# Editing a helical minibinder against FliT

Target, the flagellar protein FliT from Methylobacter: MSAIAELLQQLDNFADLIGVAIESGDWDGLNDLLVNRQEVLLTLSTLALSDQERELAVRTMASIQSTDRQFLVIVQSQKETLQKQVASLAHDRKAVQAYQSE

Starting binder, 76 residues: ESILEEVIAFLIAMREEAKEERKKRKGGGPNPLDDIDSALDIMLEDLIALRFLEVAYAEDDDDDDERERRERRRRR

This is the structural model for those sequences.
């Protein structure tokens, strides 16, 4: 397996790590993973690729785009859920404080 | 000149921006909504970069034999 094929495999491997970070709500870790993936993308972009390696790169870019679109939907949905939970907790905390005060 | 060179410049700019944003957030303290927004911004920019890379690698694959056969049949 060429060094370029290994970089492309690394890029594909980020999908599982990103998925786990999203599932566990590790947003800081998600940011680090995305930055690390950008570094691999930049490294790949500086290398000369053979015709076969370019074909694989096209497929890899398309695969990551598809996966990232799916993750975007999930992350946006979890953001909206968290916003609602924070608002609900603030309301409940007010109700408890009022009861305890009296 | 080449699409790939322009994509490399775009990727470098994205990397520098992401590094600066990470410094600010780590120094500013934890807020999960800010971290989510940062990740969404990075992911949207990544989709742009990935699209450009896909196009650049497909065009640098100017192996005319394969691409010209498809273009002649699919003409668009």
């Amino acid at each position: 397996m060429s060094a370029i094929a290994e970089l492309l495999q690394q890029l594909d491997n980020f999908a599982d790590l990103i998925g786990v970070a999203i599932e566990s709500g590790d947003w800081d870790g998600l940011n680090d993973l995305l930055v690390n993936r950008q570094e691999v993308l930049l490294t790949l972009s500086t290398l000369a690729l053979s015709d076969q390696e370019r074909e694989l790169a096209v497929r890899t870019m398309a695969s990551i785009q598809s996966t990232d679109r799916q993750f975007l939907v999930i992350v946006q949905s979890q953001k909206e859920t968290l916003q609602k939970q924070v608002a609900s907790l603030a309301h409940d905390r007010k109700a408890v404080q009022a009861y305890q005060s009296e | 000149e080449s699409i790939l060179e322009e994509v490399i410049a775009f990727l470098i700019a994205m990397r520098e921006e992401a590094k600066e944003e990470r410094k600010k957030r780590k120094g500013g303290g934890p807020n999960p909504l800010d971290d989510i927004d940062s990740a969404l911004d990075i992911m949207l920019e990544d989709l742009i970069a990935l699209r450009f890379l896909e196009v650049a690698y497909a065009e640098d694959d100017d192996d005319d034999d394969e691409r010209e056969r498809r273009e002649r049949r699919r003409r668009r």

The site is an almost entirely helical surface where hydrophobic side chains alternate with polar ones. Binder helix 1 lies along target D28 to S45, while helix 2 runs from target L82 and W27, past L34 and L72, to M61 and R54. Below, residues not marked as the target's belong to the binder.

All structures and binding changes here come from computer prediction, not laboratory measurement.

## Round 1: R15→A + L33→G + E54→L

Do these edits reduce the binder's predicted affinity for the target?

Result: Yes, greatly. A15 gives up the salt bridge to target E39, and G33 has no side chain to cover target L82 and Q83. L54 reaches target V58 but loses the hydrogen bond to target Q65. Any of these losses could contribute, and the starting design remains the running best.

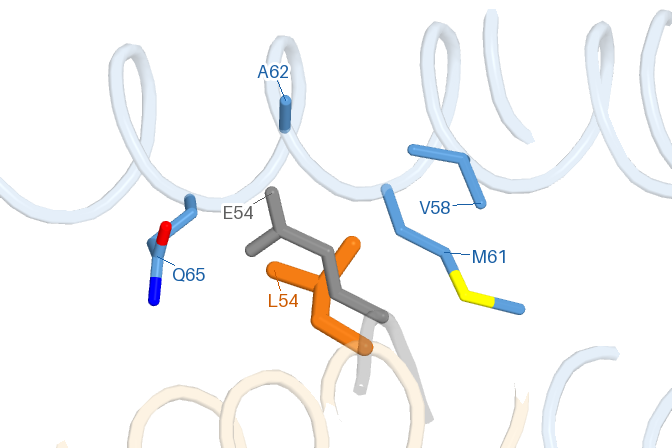
E54→L near target V58, M61 and Q65, with the old side chain gray, the new one orange and target residues blue. Here and below, any dashes link polar atoms that lie close in one sampled model; only those that persist from model to model count as bonds in the text.

## Round 2: M43→V

Would this variant be preferred over the running best for engaging the target?

Result: No; neither is predicted to bind better. In mid-helix 2, valine keeps methionine's contacts with target L34 and L72 and exchanges target F71 for D68. A smaller hydrophobic residue apparently suffices, but M43 stays.

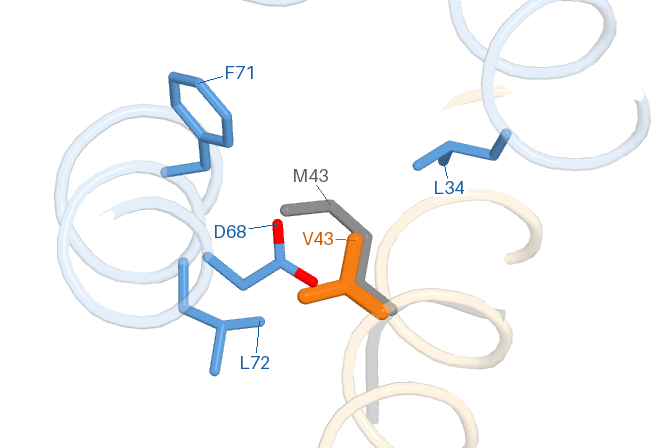
M43→V among target L34, D68, F71 and L72.

## Round 3: D46→Q + R51→D + E54→I

Do these helix 2 edits make the binder a weaker one in the model?

Result: No, a stronger one. D46 forms a salt bridge with target R37 but sits near the like charge of target D68. Neutral Q46 avoids that repulsion, hydrogen-bonds to target R37 and the backbone of target L34, and rests against target Q38 and L41.

D51 hydrogen-bonds to target Q65, which R51 only grazes. I54 gives up its predecessor's bond to that glutamine and lays a hydrophobic side chain on target M61 and A62. The credit cannot be divided, and all three edits enter the new running best.

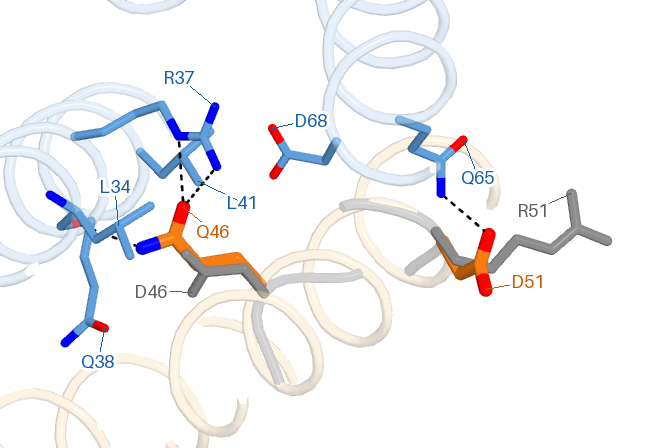
D46→Q and R51→D with target L34, R37, Q38, Q65 and D68.

## Round 4: L11→S

Does this edit reduce the predicted affinity?

Result: Yes, sharply. L11 presses against target L42, whereas the small, polar serine only brushes target Q38. Neighboring helix 1 contacts shift, and R15 loses its salt bridge to target E39. The leucine probably holds this helix in place.

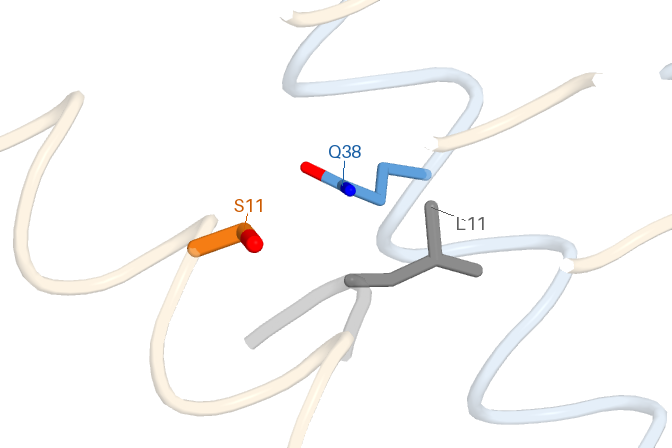
L11→S near target Q38, with the old binder superimposed on the new pose.

## Round 5: P32→R + A39→L + L47→I

Would this variant be preferred over the running best?

Result: No, the running best is predicted to bind far better. R32 leaves target L82 for target W27, and I47 adds contact with target R69 and L72. L39 also reaches target W27 but loses alanine's backbone hydrogen bond to target N31, while D35 loses contact with both. Crowding at the start of helix 2 is plausible, though no edit is isolated here.

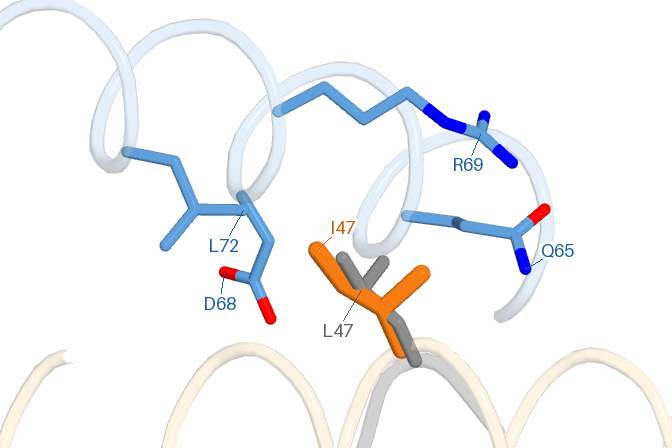
L47→I beside target Q65, D68, R69 and L72.

## Round 6: M43→R

Does this edit make the binder a weaker one in the model?

Result: Yes, much weaker, and the complex cannot be modelled with confidence. M43 sits among target L34, F71 and L72. This hydrophobic patch accepts valine, so the likely problem is the cost of burying arginine's charge.

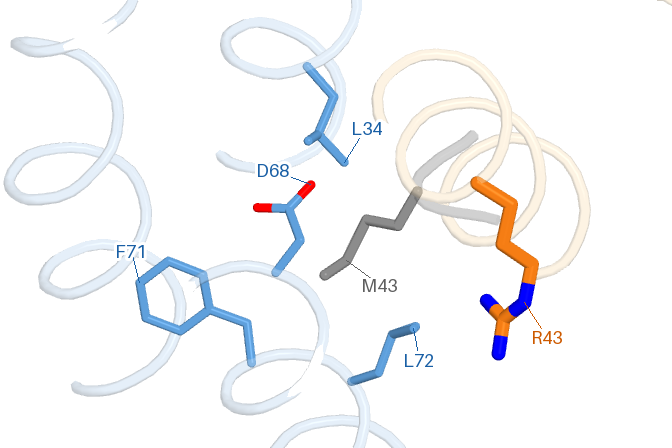
M43→R with target L34, D68, F71 and L72, the variant overlaid on the earlier design's pose.

## Round 7: I36→A + Y57→W + D61→G

Do these edits reduce the predicted affinity?

Result: No, they leave it about as it is. A36 still touches target W27 and K79, with a smaller side chain. W57 extends tyrosine's contacts to target L44 and V58, and G61 removes a negative charge near target D51 and E55. Gains and losses may cancel, and the running best is unchanged.

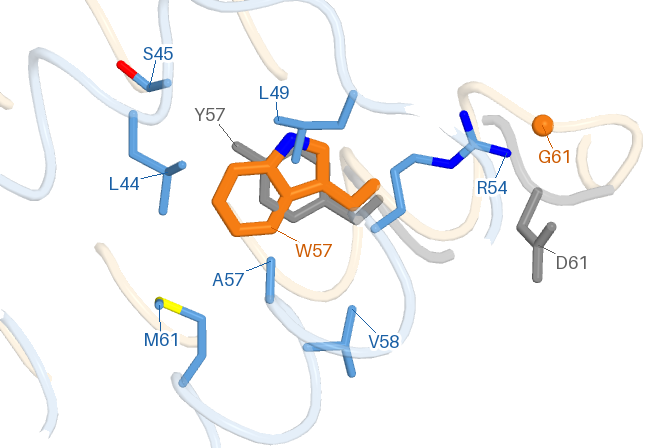
Y57→W and D61→G near target L44, L49, R54, V58 and M61.

## Round 8: I8→L + L33→F + Q46→R

Would this variant be preferred over the running best?

Result: No, the running best is expected to bind far better, and the variant has no reliable pose. The edits disturb I8 on target S45, L33 on target L82 and Q83, and the hydrogen bonds of Q46. Arginine at 46 would face the like charge of target R37, a possible but unproven cause.

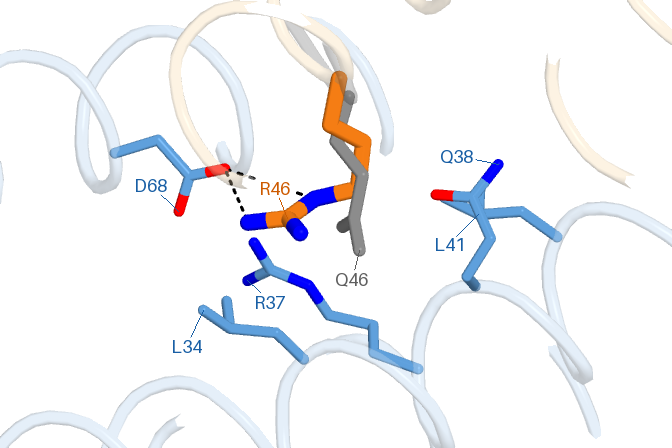
Q46→R with target L34, R37, Q38, L41 and D68.

## Round 9: A39→M

Does this edit make the binder a weaker one in the model?

Result: Yes, by a wide margin. A39 tucks against target L30, and its backbone hydrogen-bonds to target N31. Methionine adds contact with target W27, but D35, S38 and position 39 all lose their hydrogen bonds to target N31. The longer side chain seems to prop the helices apart.

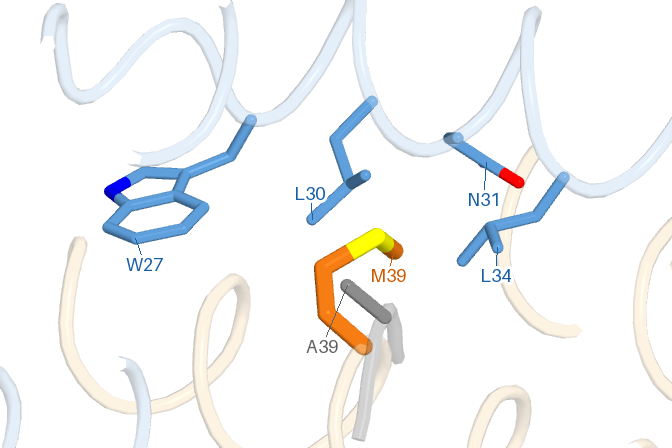
A39→M against target W27, L30, N31 and L34.

## Round 10: I8→R

Does this edit reduce the predicted affinity?

Result: No, it stays about level. Arginine keeps isoleucine's contact with target S45, hydrogen-bonds to that residue's backbone and reaches target L42. Near the start of helix 1, its charge can probably stay exposed to water. The running best keeps I8.

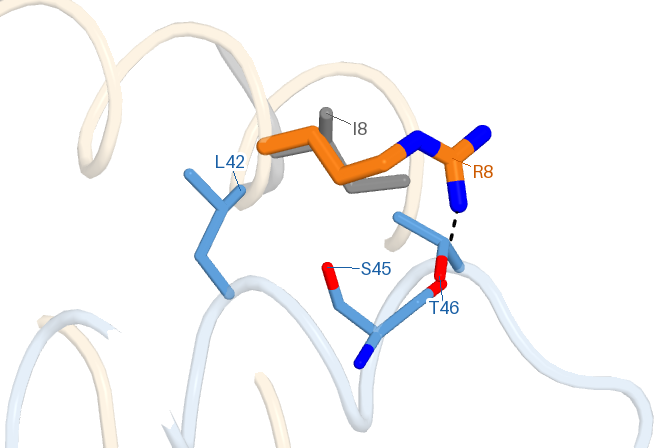
I8→R beside target L42, S45 and T46.

## Round 11: P32→Y

Would this variant be preferred over the running best?

Result: No; the two are expected to bind about equally. At the start of helix 2, proline touches target L82, while tyrosine turns to target W27. One hydrophobic contact appears to substitute for another, and P32 is retained.

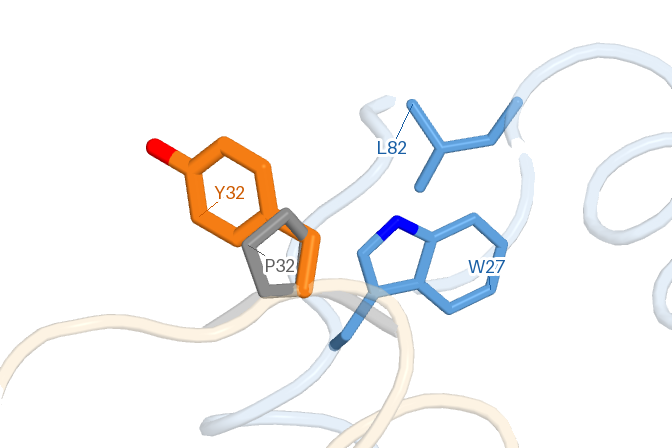
P32→Y with target W27 and L82.

## Round 12: L4→F + A39→E + Y57→L

Do these edits make the binder a weaker one in the model?

Result: Yes, far weaker, with no dependable pose. The edits replace L4 on target S45 and remove the ring that spans target L49, R54, A57 and M61. They also put a larger, charged residue at 39, beside target L30. Round 9 makes that edit a suspect, but the others may contribute.

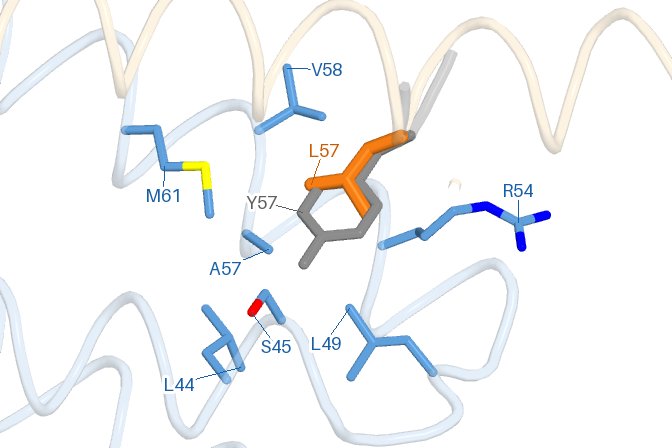
Y57→L with target L49, R54, A57 and M61.

## Round 13: R22→I + L44→K + Y57→I

Do these edits reduce the predicted affinity?

Result: Yes, they lower it. Position 22 makes only glancing contact before and after, and K44 still meets target L72 but brings a charge to it. I57 touches target R54 and V58, losing tyrosine's contacts with target L49, A57 and M61. Either the new charge or the reduced coverage could be responsible.

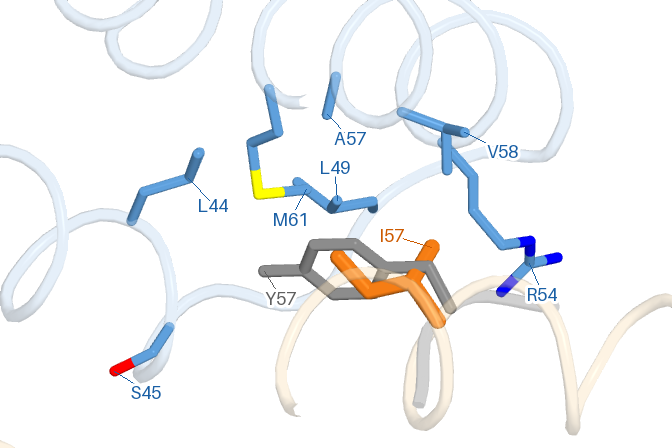
Y57→I near target L49, R54, A57, V58 and M61.

## Round 14: L4→A + D51→L + I54→K

Would this variant be preferred over the running best?

Result: No, the running best is predicted to bind much better. A4 no longer reaches target S45. L51 cannot replace aspartate's hydrogen bond to target Q65, and the L47 backbone loses its bond there too. K54 does bond to that glutamine, but sets a charge beside target V58, M61 and A62. The individual costs are unresolved.

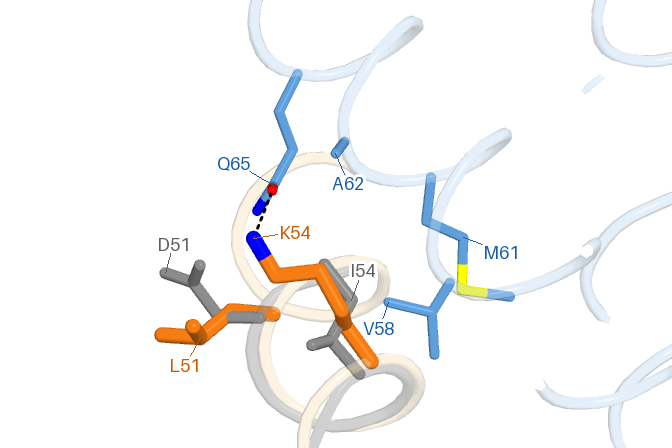
I54→K and D51→L with target V58, M61, A62 and Q65.

## Round 15: M14→Y

Does this edit make the binder a weaker one in the model?

Result: Yes, much weaker. Both residues lie against target Q38 from helix 1, but the backbone hydrogen bond to it disappears with tyrosine. A rigid ring may fit worse than flexible methionine, although the contacts hardly explain so large a drop.

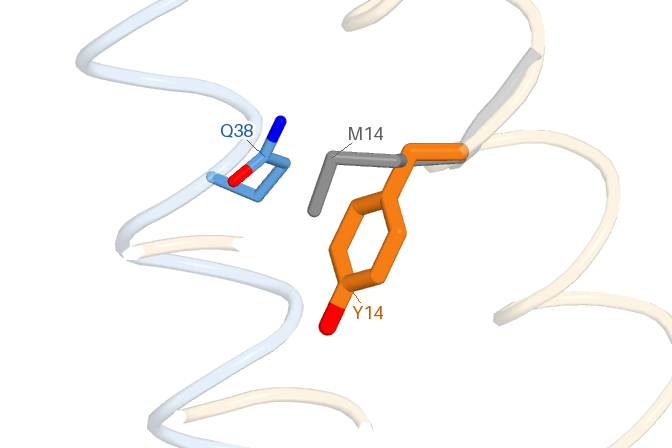
M14→Y next to target Q38.

## Round 16: I12→L + R15→Y + S38→Y

Do these edits reduce the predicted affinity?

Result: Yes, they reduce it. L12 keeps the contact with target L42. Y15 spreads over target V35, Q38 and L42, but exchanges the salt bridge with target E39 for a hydrogen bond. Y38 touches target N31 without serine's hydrogen bond. The added surface seems not to repay the lost polar pairings.

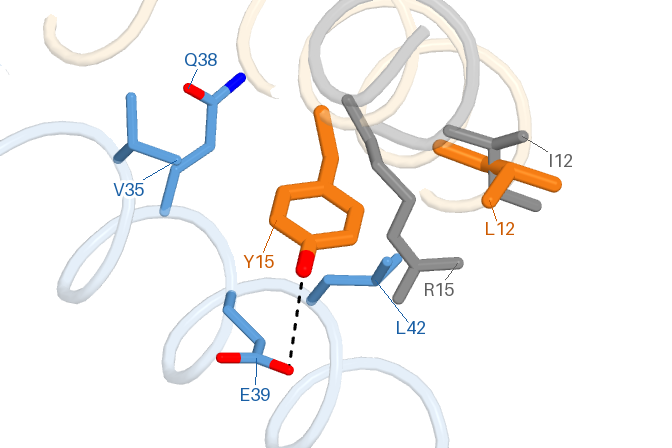
R15→Y and I12→L along target V35, Q38, E39 and L42.

## Round 17: P32→W + I36→D + D61→W

Would this variant be preferred over the running best?

Result: No, the prediction strongly favors the running best. W32 leaves target L82 without finding a stable partner, while W61 settles against target R54. D36 stays beside target W27 and K79 but forms no salt bridge. An unpaired charge replacing isoleucine against an aromatic ring is one plausible cost.

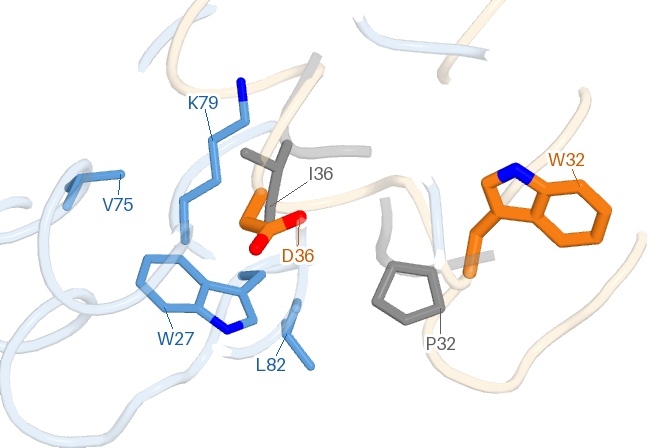
I36→D and P32→W near target W27, V75, K79 and L82.

## Round 18: A39→L

Does this edit make the binder a weaker one in the model?

Result: Yes, far weaker. Like methionine, leucine reaches target W27 while D35, S38 and position 39 lose their hydrogen bonds to target N31. This supports the inference that the space is too tight for a large residue, and this edit alone could account for round 5.

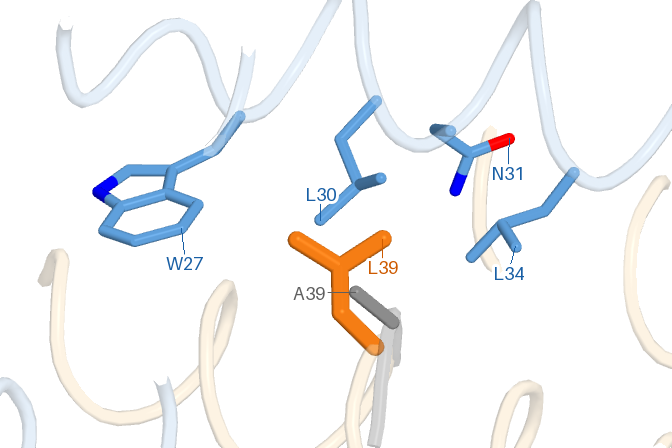
A39→L against target W27, L30, N31 and L34.

## Round 19: Y57→W

Does this edit reduce the predicted affinity?

Result: No, it raises it. Late in helix 2, tryptophan keeps tyrosine's contacts with target L49, R54, A57 and M61 and adds target L44 and V58. The broader ring probably covers this mostly hydrophobic patch more fully, even though L53 loses touch with target M61. The edit is carried forward. Its benefit suggests that I36→A, D61→G or both offset it in round 7.

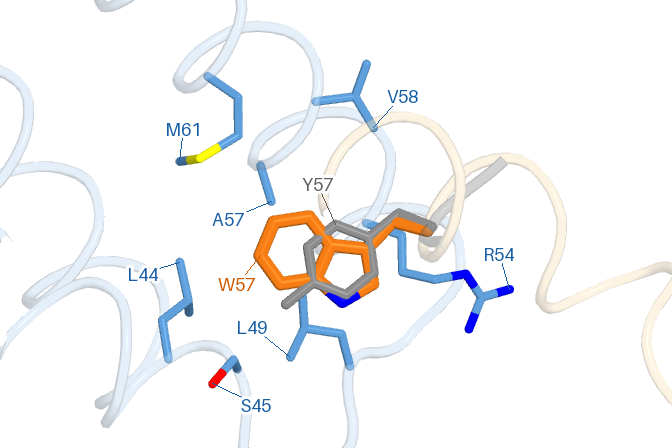
Y57→W among target L44, L49, R54, A57, V58 and M61.

## The overall best design

The best design carries D46→Q + R51→D + E54→I + Y57→W. It has a confidently modelled interface and is predicted to bind far better than the start.

Final sequence: ESILEEVIAFLIAMREEAKEERKKRKGGGPNPLDDIDSALDIMLEQLIALDFLIVAWAEDDDDDDERERRERRRRR

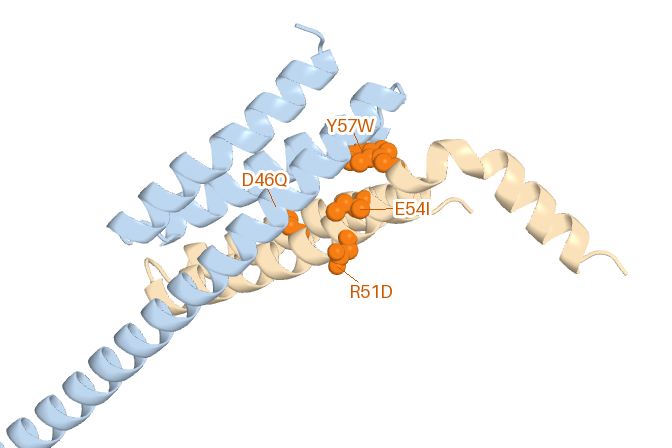
The final complex, with the target pale blue, the binder pale orange and the side chains changed from the start shown as orange spheres.

## What FliT wants from a binder

On helix 1, the predictions favor leucine at 11 against target L42 and methionine over tyrosine at 14 beside target Q38. Combined edits also suggest keeping R15 paired with target E39.

On helix 2, they favor a small alanine at 39, which preserves the hydrogen bonds around target N31. Position 43 suits a hydrophobic residue facing target L34 and L72, and position 57 a broad aromatic ring near target L44, L49 and V58. Between them, neutral polar Q46, hydrogen-bonding D51 and hydrophobic I54 are favored as a set.

The predictions tolerate arginine at 8 and tyrosine at 32. They argue against bulk at 39, a small polar residue at 11 and arginine at 43. Extra contact appears to be a poor trade when it breaks existing hydrogen bonds.